User: The target is a HIRAN domain-containing protein from Hydrogenophilales: MIRRDFIKNIASLLGLGALPVAVQAREAATRRHLIQQCPLAGFQYHEGEALWSQMSAGNRLELIREPANPFDANAIRIDWNGHKLGYIPRIQNQAAARLLDEGTRLEARIGRLETHSNPWNRMEVEVWLVV

The starting design is an 87-residue minibinder: MTEEELERAREEAAFEFMMKEFREADKYLSRRLKEGAISMEEYEKRMKMLFRDMEDLYEQSFGGDPAVLEEFRRKVEEEIRKVRREQ

The two are predicted to dock like this:
């Protein structure tokens, strides 16, 4: 339960770990807040072109942390239905990588798809905070 | 572990990452070529662009040891020639 875990974590950070977290918050309706929109890096090297007709704006994307990436410890891979599409750009991945590493629930979606000769202009990725 | 051992391990990891990215892209692009979805010219262009992107990343991260990049280049060129012969 996100709200329950949040209360426990805050109490621990403030030295209030003895506070009862037994106040059970009812599961509220899940909320989603758009926190980032960015292009997809590396689209031209992965399966997105072959999968183009199957993808639509609003489709869910998978955010996969690659902390062992030797070129970028903040690397976040983007998959669609288990197929690699590319990465969140290096210059835009730091906040999302930290949030993911801290256990924050993030979801990604296809924001915009456009036929374009420049692969950087083919897919917009949306990153959503889920609370 | 010494600083030299750590640097060698980082460079080995970088080479393995470059090879993994290359093999994944080659598997995908060669399949597209066999399906007739891209031309041989387009296959070669994308593989060479991948090499250039990996070269740039490697140089930015490790100062560009010529021996590592030369071995990577050789493997890329060898695979392109093999694909060309088999089409």
């Amino acid at each position: 339960m996100i709200r329950r875990d949040f209360i426990k974590n805050i109490a621990s950070l403030l030295g209030l770990g003895a506070l009862p977290v037994a106040v059970q918050a009812r599961e509220a309706a899940t909320r989603r807040h758009l926190i980032q929109q960015c292009p997809l890096a590396g689209f031209q090297y992965h399966e997105g072109e072959a999968l183009w007709s199957q993808m639509s704006a609003g489709n869910r994307l998978e955010l996969i942390r690659e902390p062992a990436n030797p070129f970028d410890a903040n690397a976040i891979r983007i998959d669609w239905n288990g197929h690699k599409l590319g990465y969140i750009p290096r210059i835009q991945n730091q906040a999302a990588a930290r949030l993911l590493d801290e256990g924050t629930r993030l979801e990604a979606r296809i924001g915009r798809l456009e036929t374009h000769s420049n692969p950087w202009n083919r897919m917009e990725v949306e990153v959503w905070l889920v609370v | 572990m010494t600083e030299e051992e750590l640097e060698r391990a980082r460079e080995e990891a970088a080479f393995e990452f470059m090879m993994k990215e290359f093999r994944e892209a080659d598997k995908y692009l060669s399949r597209r070529l066999k399906e007739g979805a891209i031309s041989m010219e387009e296959y070669e262009k994308r593989m060479k662009m991948l090499f250039r992107d990996m070269e740039d990343l490697y140089e930015q991260s490790f100062g560009g040891d010529p021996a590592v990049l030369e071995e990577f280049r050789r493997k890329v060129e060898e695979e392109i020639r093999k694909v060309r012969r088999e089409q």

How does it sit?

Model: The binder's first two helices surround F71, on a target loop, using A14, F17, M18, L57, Y58, S61 and F62. Binder E21 and E24 pair with target K84, while Y28, R32, R46, M49, L50 and D53 meet the target's largely helical stretch from Y45 to A50. All structures and binding changes here are computed, not measured.

User: The first candidate combines A14->P and L57->F. Both original residues touch target F71, and A14 also touches target P70. How is binding affected?

Model: Very negatively, by prediction, and no reliable bound arrangement emerges. Proline may disrupt the first helix, or phenylalanine may crowd the loop, but the effects cannot be separated.

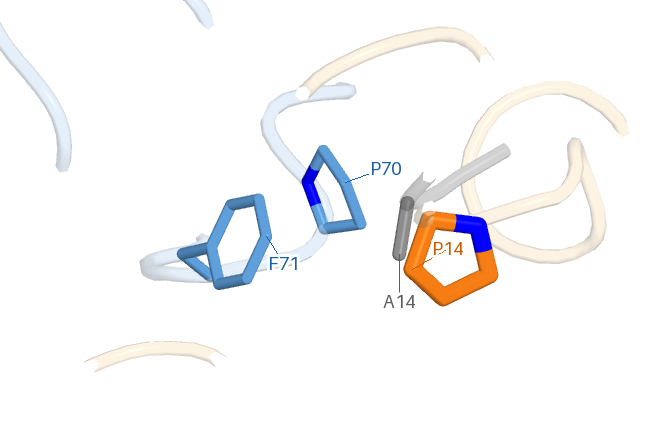
Binder A14->P beside target P70 and F71, with the old side chain gray, the new one orange and target residues blue. These views use one predicted model apiece and draw its polar contacts as dashes; the text goes by what most predictions agree on, which may be fewer bonds.

User: Binder E21 forms a salt bridge with target K84. Briefly, how does E21->N change binding?

Model: It erodes predicted binding. Asparagine still hydrogen-bonds to target K84, but a neutral amide probably holds lysine less firmly than a carboxylate does.

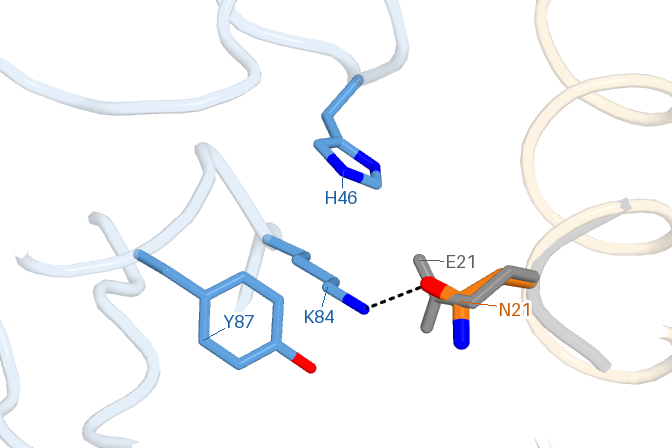
Binder E21->N with target H46, K84 and Y87.

User: Binder L57 rests against target F71. Is L57->R an upgrade or a downgrade?

Model: A large predicted downgrade, with no convincing placement on the target. A charged group probably suits the nonpolar cluster around that ring poorly.

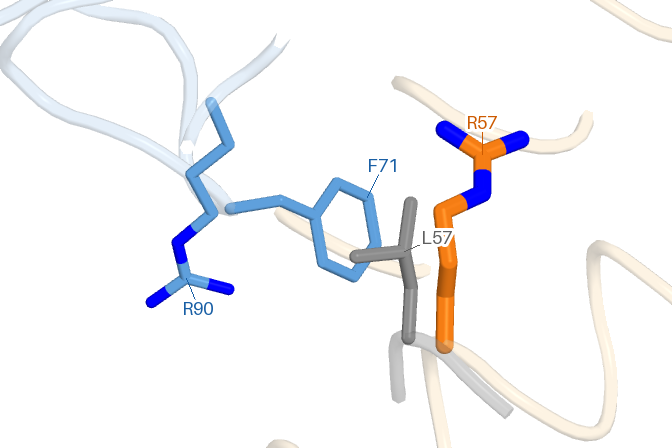
Binder L57->R with target F71 and R90.

User: Binder F17 lies against target N69, P70 and F71, and E24 pairs with target K84. How is binding affected by F17->Y with E24->S?

Model: Negatively, in the prediction. Tyrosine keeps the packing and adds hydrogen bonds to target N69 and Y87, while serine makes no lasting contact. The lost salt bridge may outweigh those gains, though neither swap is tested alone.

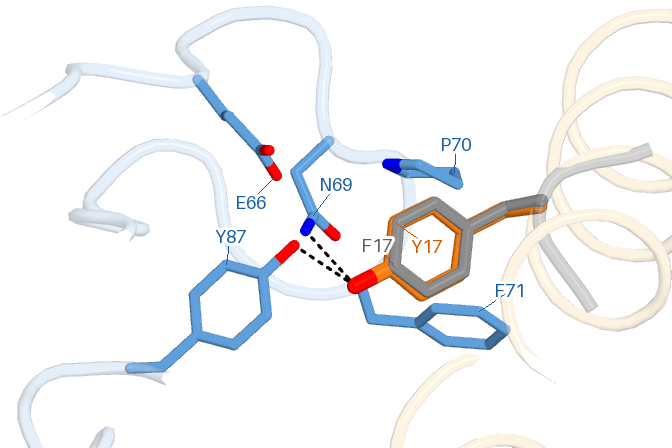
Binder F17->Y with target N69, P70, F71 and Y87.

User: Binder Y28 touches target H46, E47 and A50, hydrogen-bonding to that alanine's backbone, and F62 touches target F71. What do Y28->F and F62->I together do to binding?

Model: They boost predicted binding, so this candidate replaces the start as the incumbent, the design that further swaps build on and are judged against. Both residues keep their packing partners, though the hydroxyl's hydrogen bond goes. Binder S61 gains hydrogen bonds to target R90 and the backbone of target F71, while A14 leaves target P70. The loop may settle more comfortably, but neither swap can take sole credit.

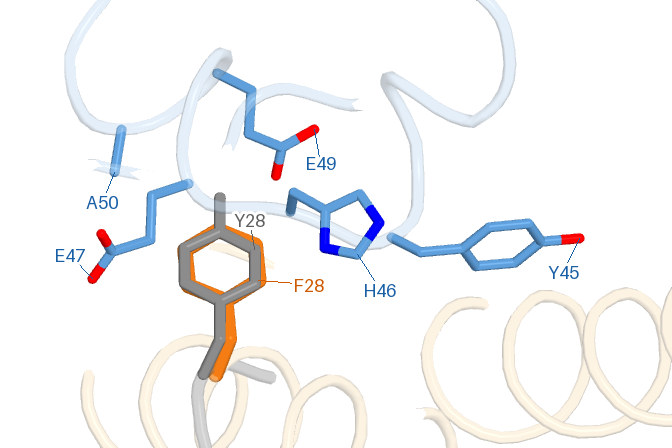
Binder Y28->F with target H46, E47 and A50.

User: Binder L57 now touches target F71 and R90. Is L57->M a step up or down?

Model: Neither; a sideways move in predicted binding, so leucine stays. Methionine keeps the contact with target F71 but not R90, suggesting that a flexible nonpolar chain suffices.

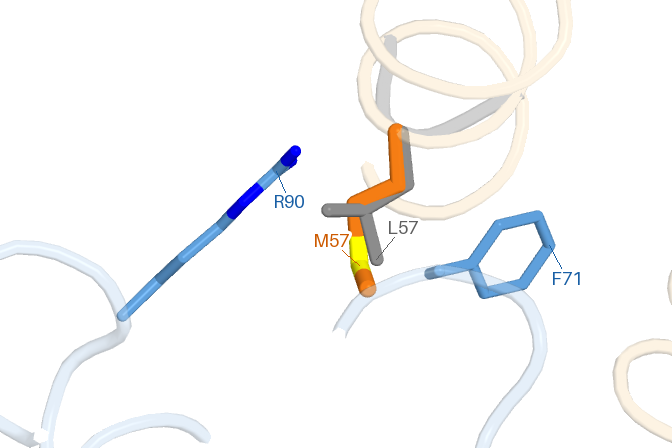
Binder L57->M with target F71 and R90.

User: Binder Y58 also leans on target F71. How is binding affected by Y58->M?

Model: It isn't, really, according to the prediction, and the incumbent stands. Methionine still touches target F71. Binder R31 gains a salt bridge with target E47 while binder S61 loses its hydrogen bonds, changes that may offset each other.

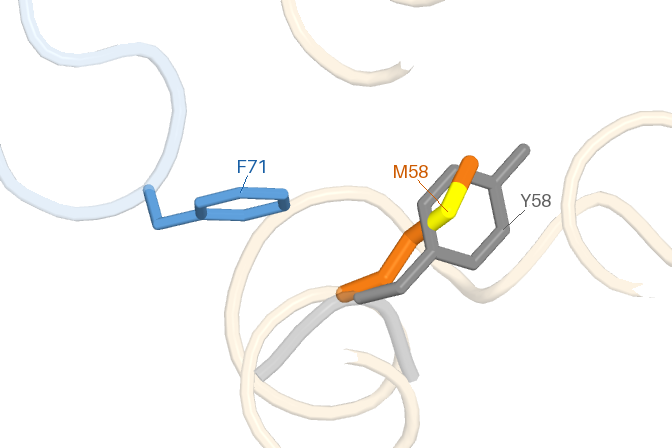
Binder Y58->M with target F71.

User: How does E21->A, replacing a salt-bridge partner of target K84, change binding?

Model: It sharply erodes predicted binding, leaving no dependable picture of the complex. Alanine offers neither glutamate's charge nor asparagine's hydrogen bond, which may explain the heavier penalty.

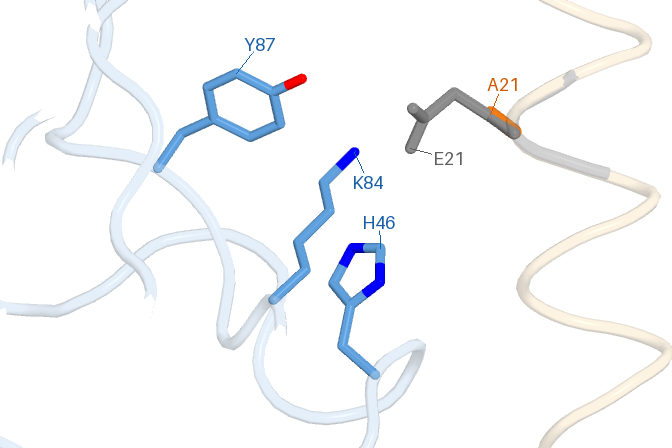
Binder E21->A, laid onto the earlier design's pose, with target H46, K84 and Y87.

User: Binder F28 sits against target H46, E47 and A50. Is F28->S an upgrade or a downgrade?

Model: A steep downgrade in modelled binding. Serine only grazes target H46 and E47, and is probably too small to cover this surface.

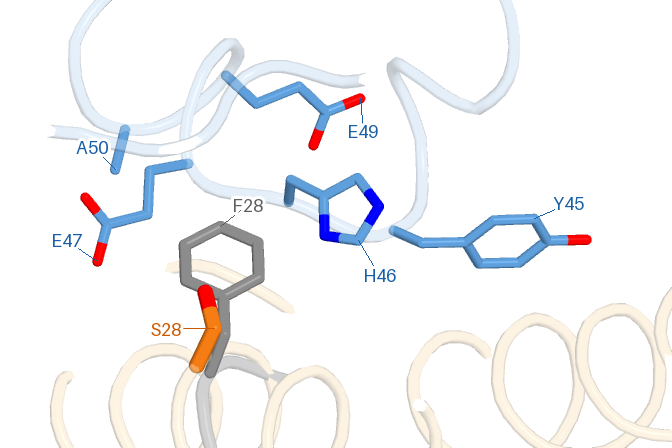
Binder F28->S with target H46, E47 and A50.

User: Binder D53 touches and hydrogen-bonds to target Y45. How is binding affected by D53->E?

Model: Positively, by prediction, and the swap joins the incumbent. Glutamate keeps both interactions. Binder F28 now reaches target Y45 and R31 pairs with target E47, although M49 loses its hold on target Y45 and S61 its bond to target R90. The longer side chain may let the helices seat better while preserving the hydrogen bond.

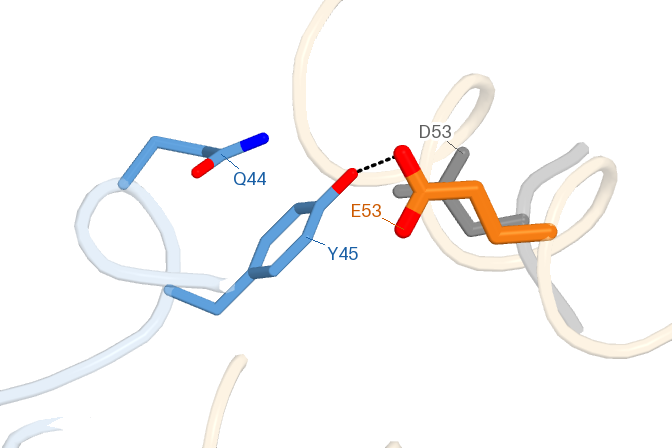
Binder D53->E with target Q44 and Y45.

User: With binder R31 now paired with target E47, what does R31->Y do to binding?

Model: It greatly weakens predicted binding. Tyrosine finds no stable partner, and binder F28 slips off target Y45, though binder M49 returns to it. Losing the charge pair is the likely cost.

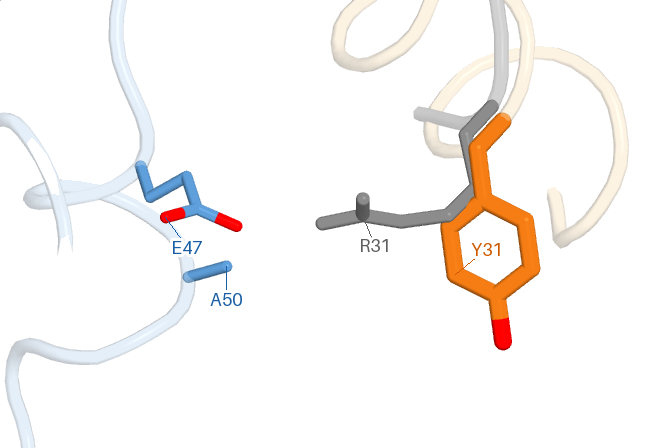
Binder R31->Y with target E47 and A50.

User: Binder R32 lies along target E49 and A50, forming a salt bridge with the glutamate. Is R32->N a step up or down?

Model: A long step down in computed binding. Asparagine merely brushes target A50. Binder L50 loses its backbone hydrogen bond to target Y45, while binder M49 gains contact there. The short, neutral side chain apparently lacks the reach and charge to engage target E49.

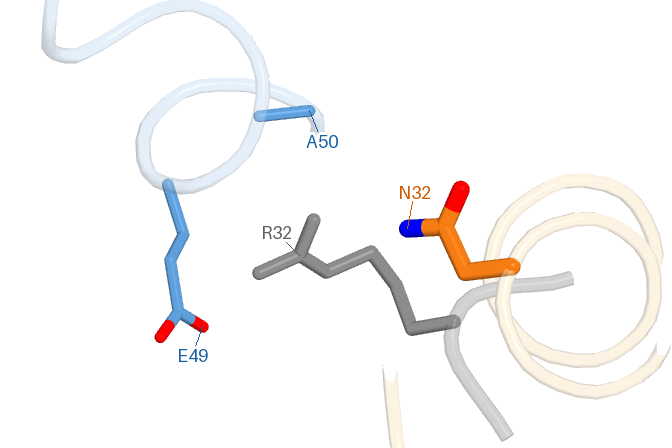
Binder R32->N with target E49 and A50.

User: How is binding affected by L57->K, at the leucine touching target F71 and R90?

Model: Very negatively, in the prediction. Lysine still meets target F71, and binder A14 and M54 gain loop contacts, but S61 lets go of target F71 and F28 of target Y45. Since arginine also fares badly and methionine is tolerated, positive charge looks like the problem, perhaps because target R90 is close.

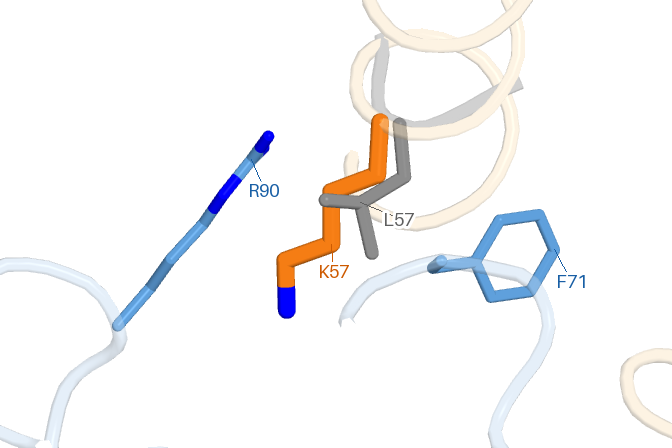
Binder L57->K with target F71 and R90.

User: Binder F28 now spans target Y45, H46, E47 and A50. How does F28->M change binding?

Model: It erodes predicted binding severely. Methionine reaches only target Y45 and H46, and binder R31 loses its bridge to target E47. A flexible chain probably cannot replace the ring's broad face.

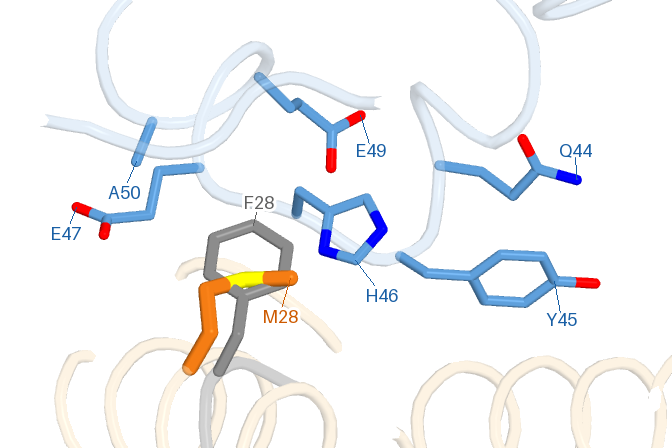
Binder F28->M with target Y45, H46, E47 and A50.

User: Against that same patch, is F28->W an upgrade or a downgrade?

Model: A major predicted downgrade. Tryptophan touches and hydrogen-bonds to target E47 but leaves the rest of the patch. The binder's R31 salt bridge and L50 backbone hydrogen bond also go. The larger ring seems to fit poorly, so being aromatic is probably not enough.

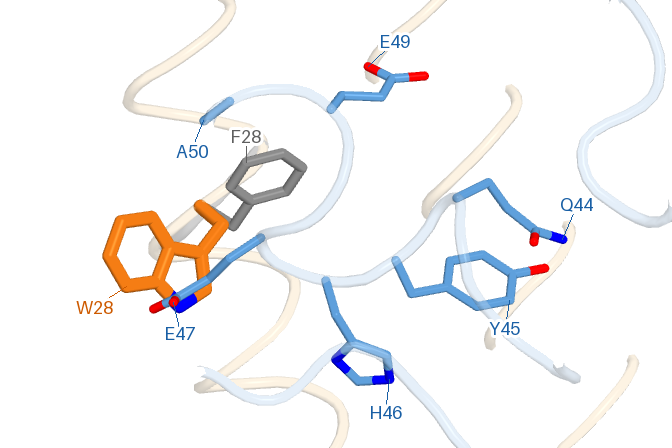
Binder F28->W with target Y45, H46, E47 and A50.

User: Binder R31 pairs with target E47, and L50 holds target Y45 through packing and a backbone hydrogen bond. How is binding affected by R31->L with L50->V?

Model: Very negatively, as modelled. The new leucine has no persistent contact, and valine scarcely reaches target Y45. Binder E24 trades target K84 for target R77, while binder K20 and E21 come near like charges at target R77 and E66. This suggests a shifted interface, for which either swap could be responsible.

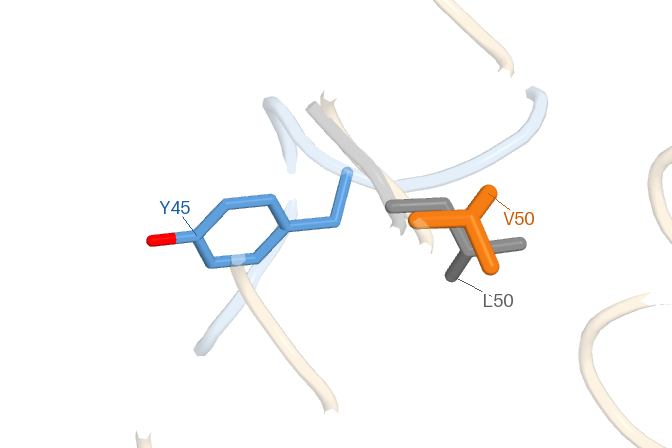
Binder L50->V with target Y45, the old binder laid onto the new pose.

User: Binder M54 makes no consistent contact with the target. What does M54->Y do to binding?

Model: It boosts predicted binding, and this candidate becomes the incumbent. Tyrosine packs against target F71, probably enclosing that ring more fully from a previously unused position.

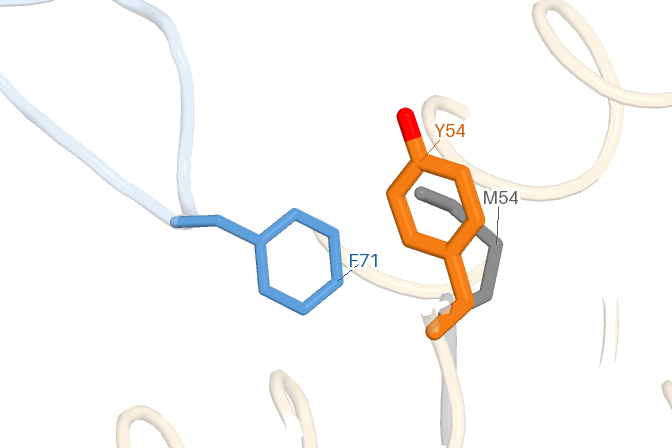
Binder M54->Y with target F71.

User: Which design is best overall?

Model: The one carrying Y28->F, D53->E, M54->Y and F62->I, predicted to bind far better than the start: MTEEELERAREEAAFEFMMKEFREADKFLSRRLKEGAISMEEYEKRMKMLFREYEDLYEQSIGGDPAVLEEFRRKVEEEIRKVRREQ

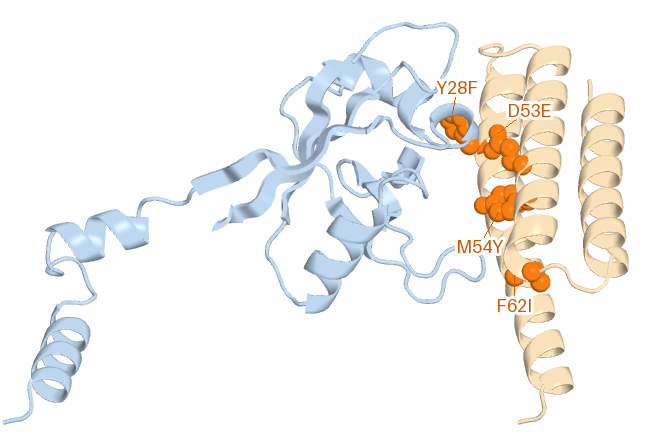
The whole final complex, with the target pale blue, the binder pale orange and side chains that differ from the start as orange spheres.

User: What does this target want from a binder?

Model: The predictions favor a largely nonpolar pocket around target F71, built from binder A14, F17, M18, Y54, L57, Y58, S61 and I62, with methionine tolerated at 57 or 58. Around target Y45, they favor phenylalanine at binder position 28 and a hydrogen-bonding glutamate at 53, alongside binder L50. They also favor matched charges: binder E21 and probably E24 facing target K84, R31 facing target E47, and R32 facing target E49.

They argue against positive charge at binder position 57, against serine, methionine or tryptophan at 28, and against neutral replacements for the salt-bridging residues. Proline at binder position 14 is also suspect, though it appears only in a paired swap.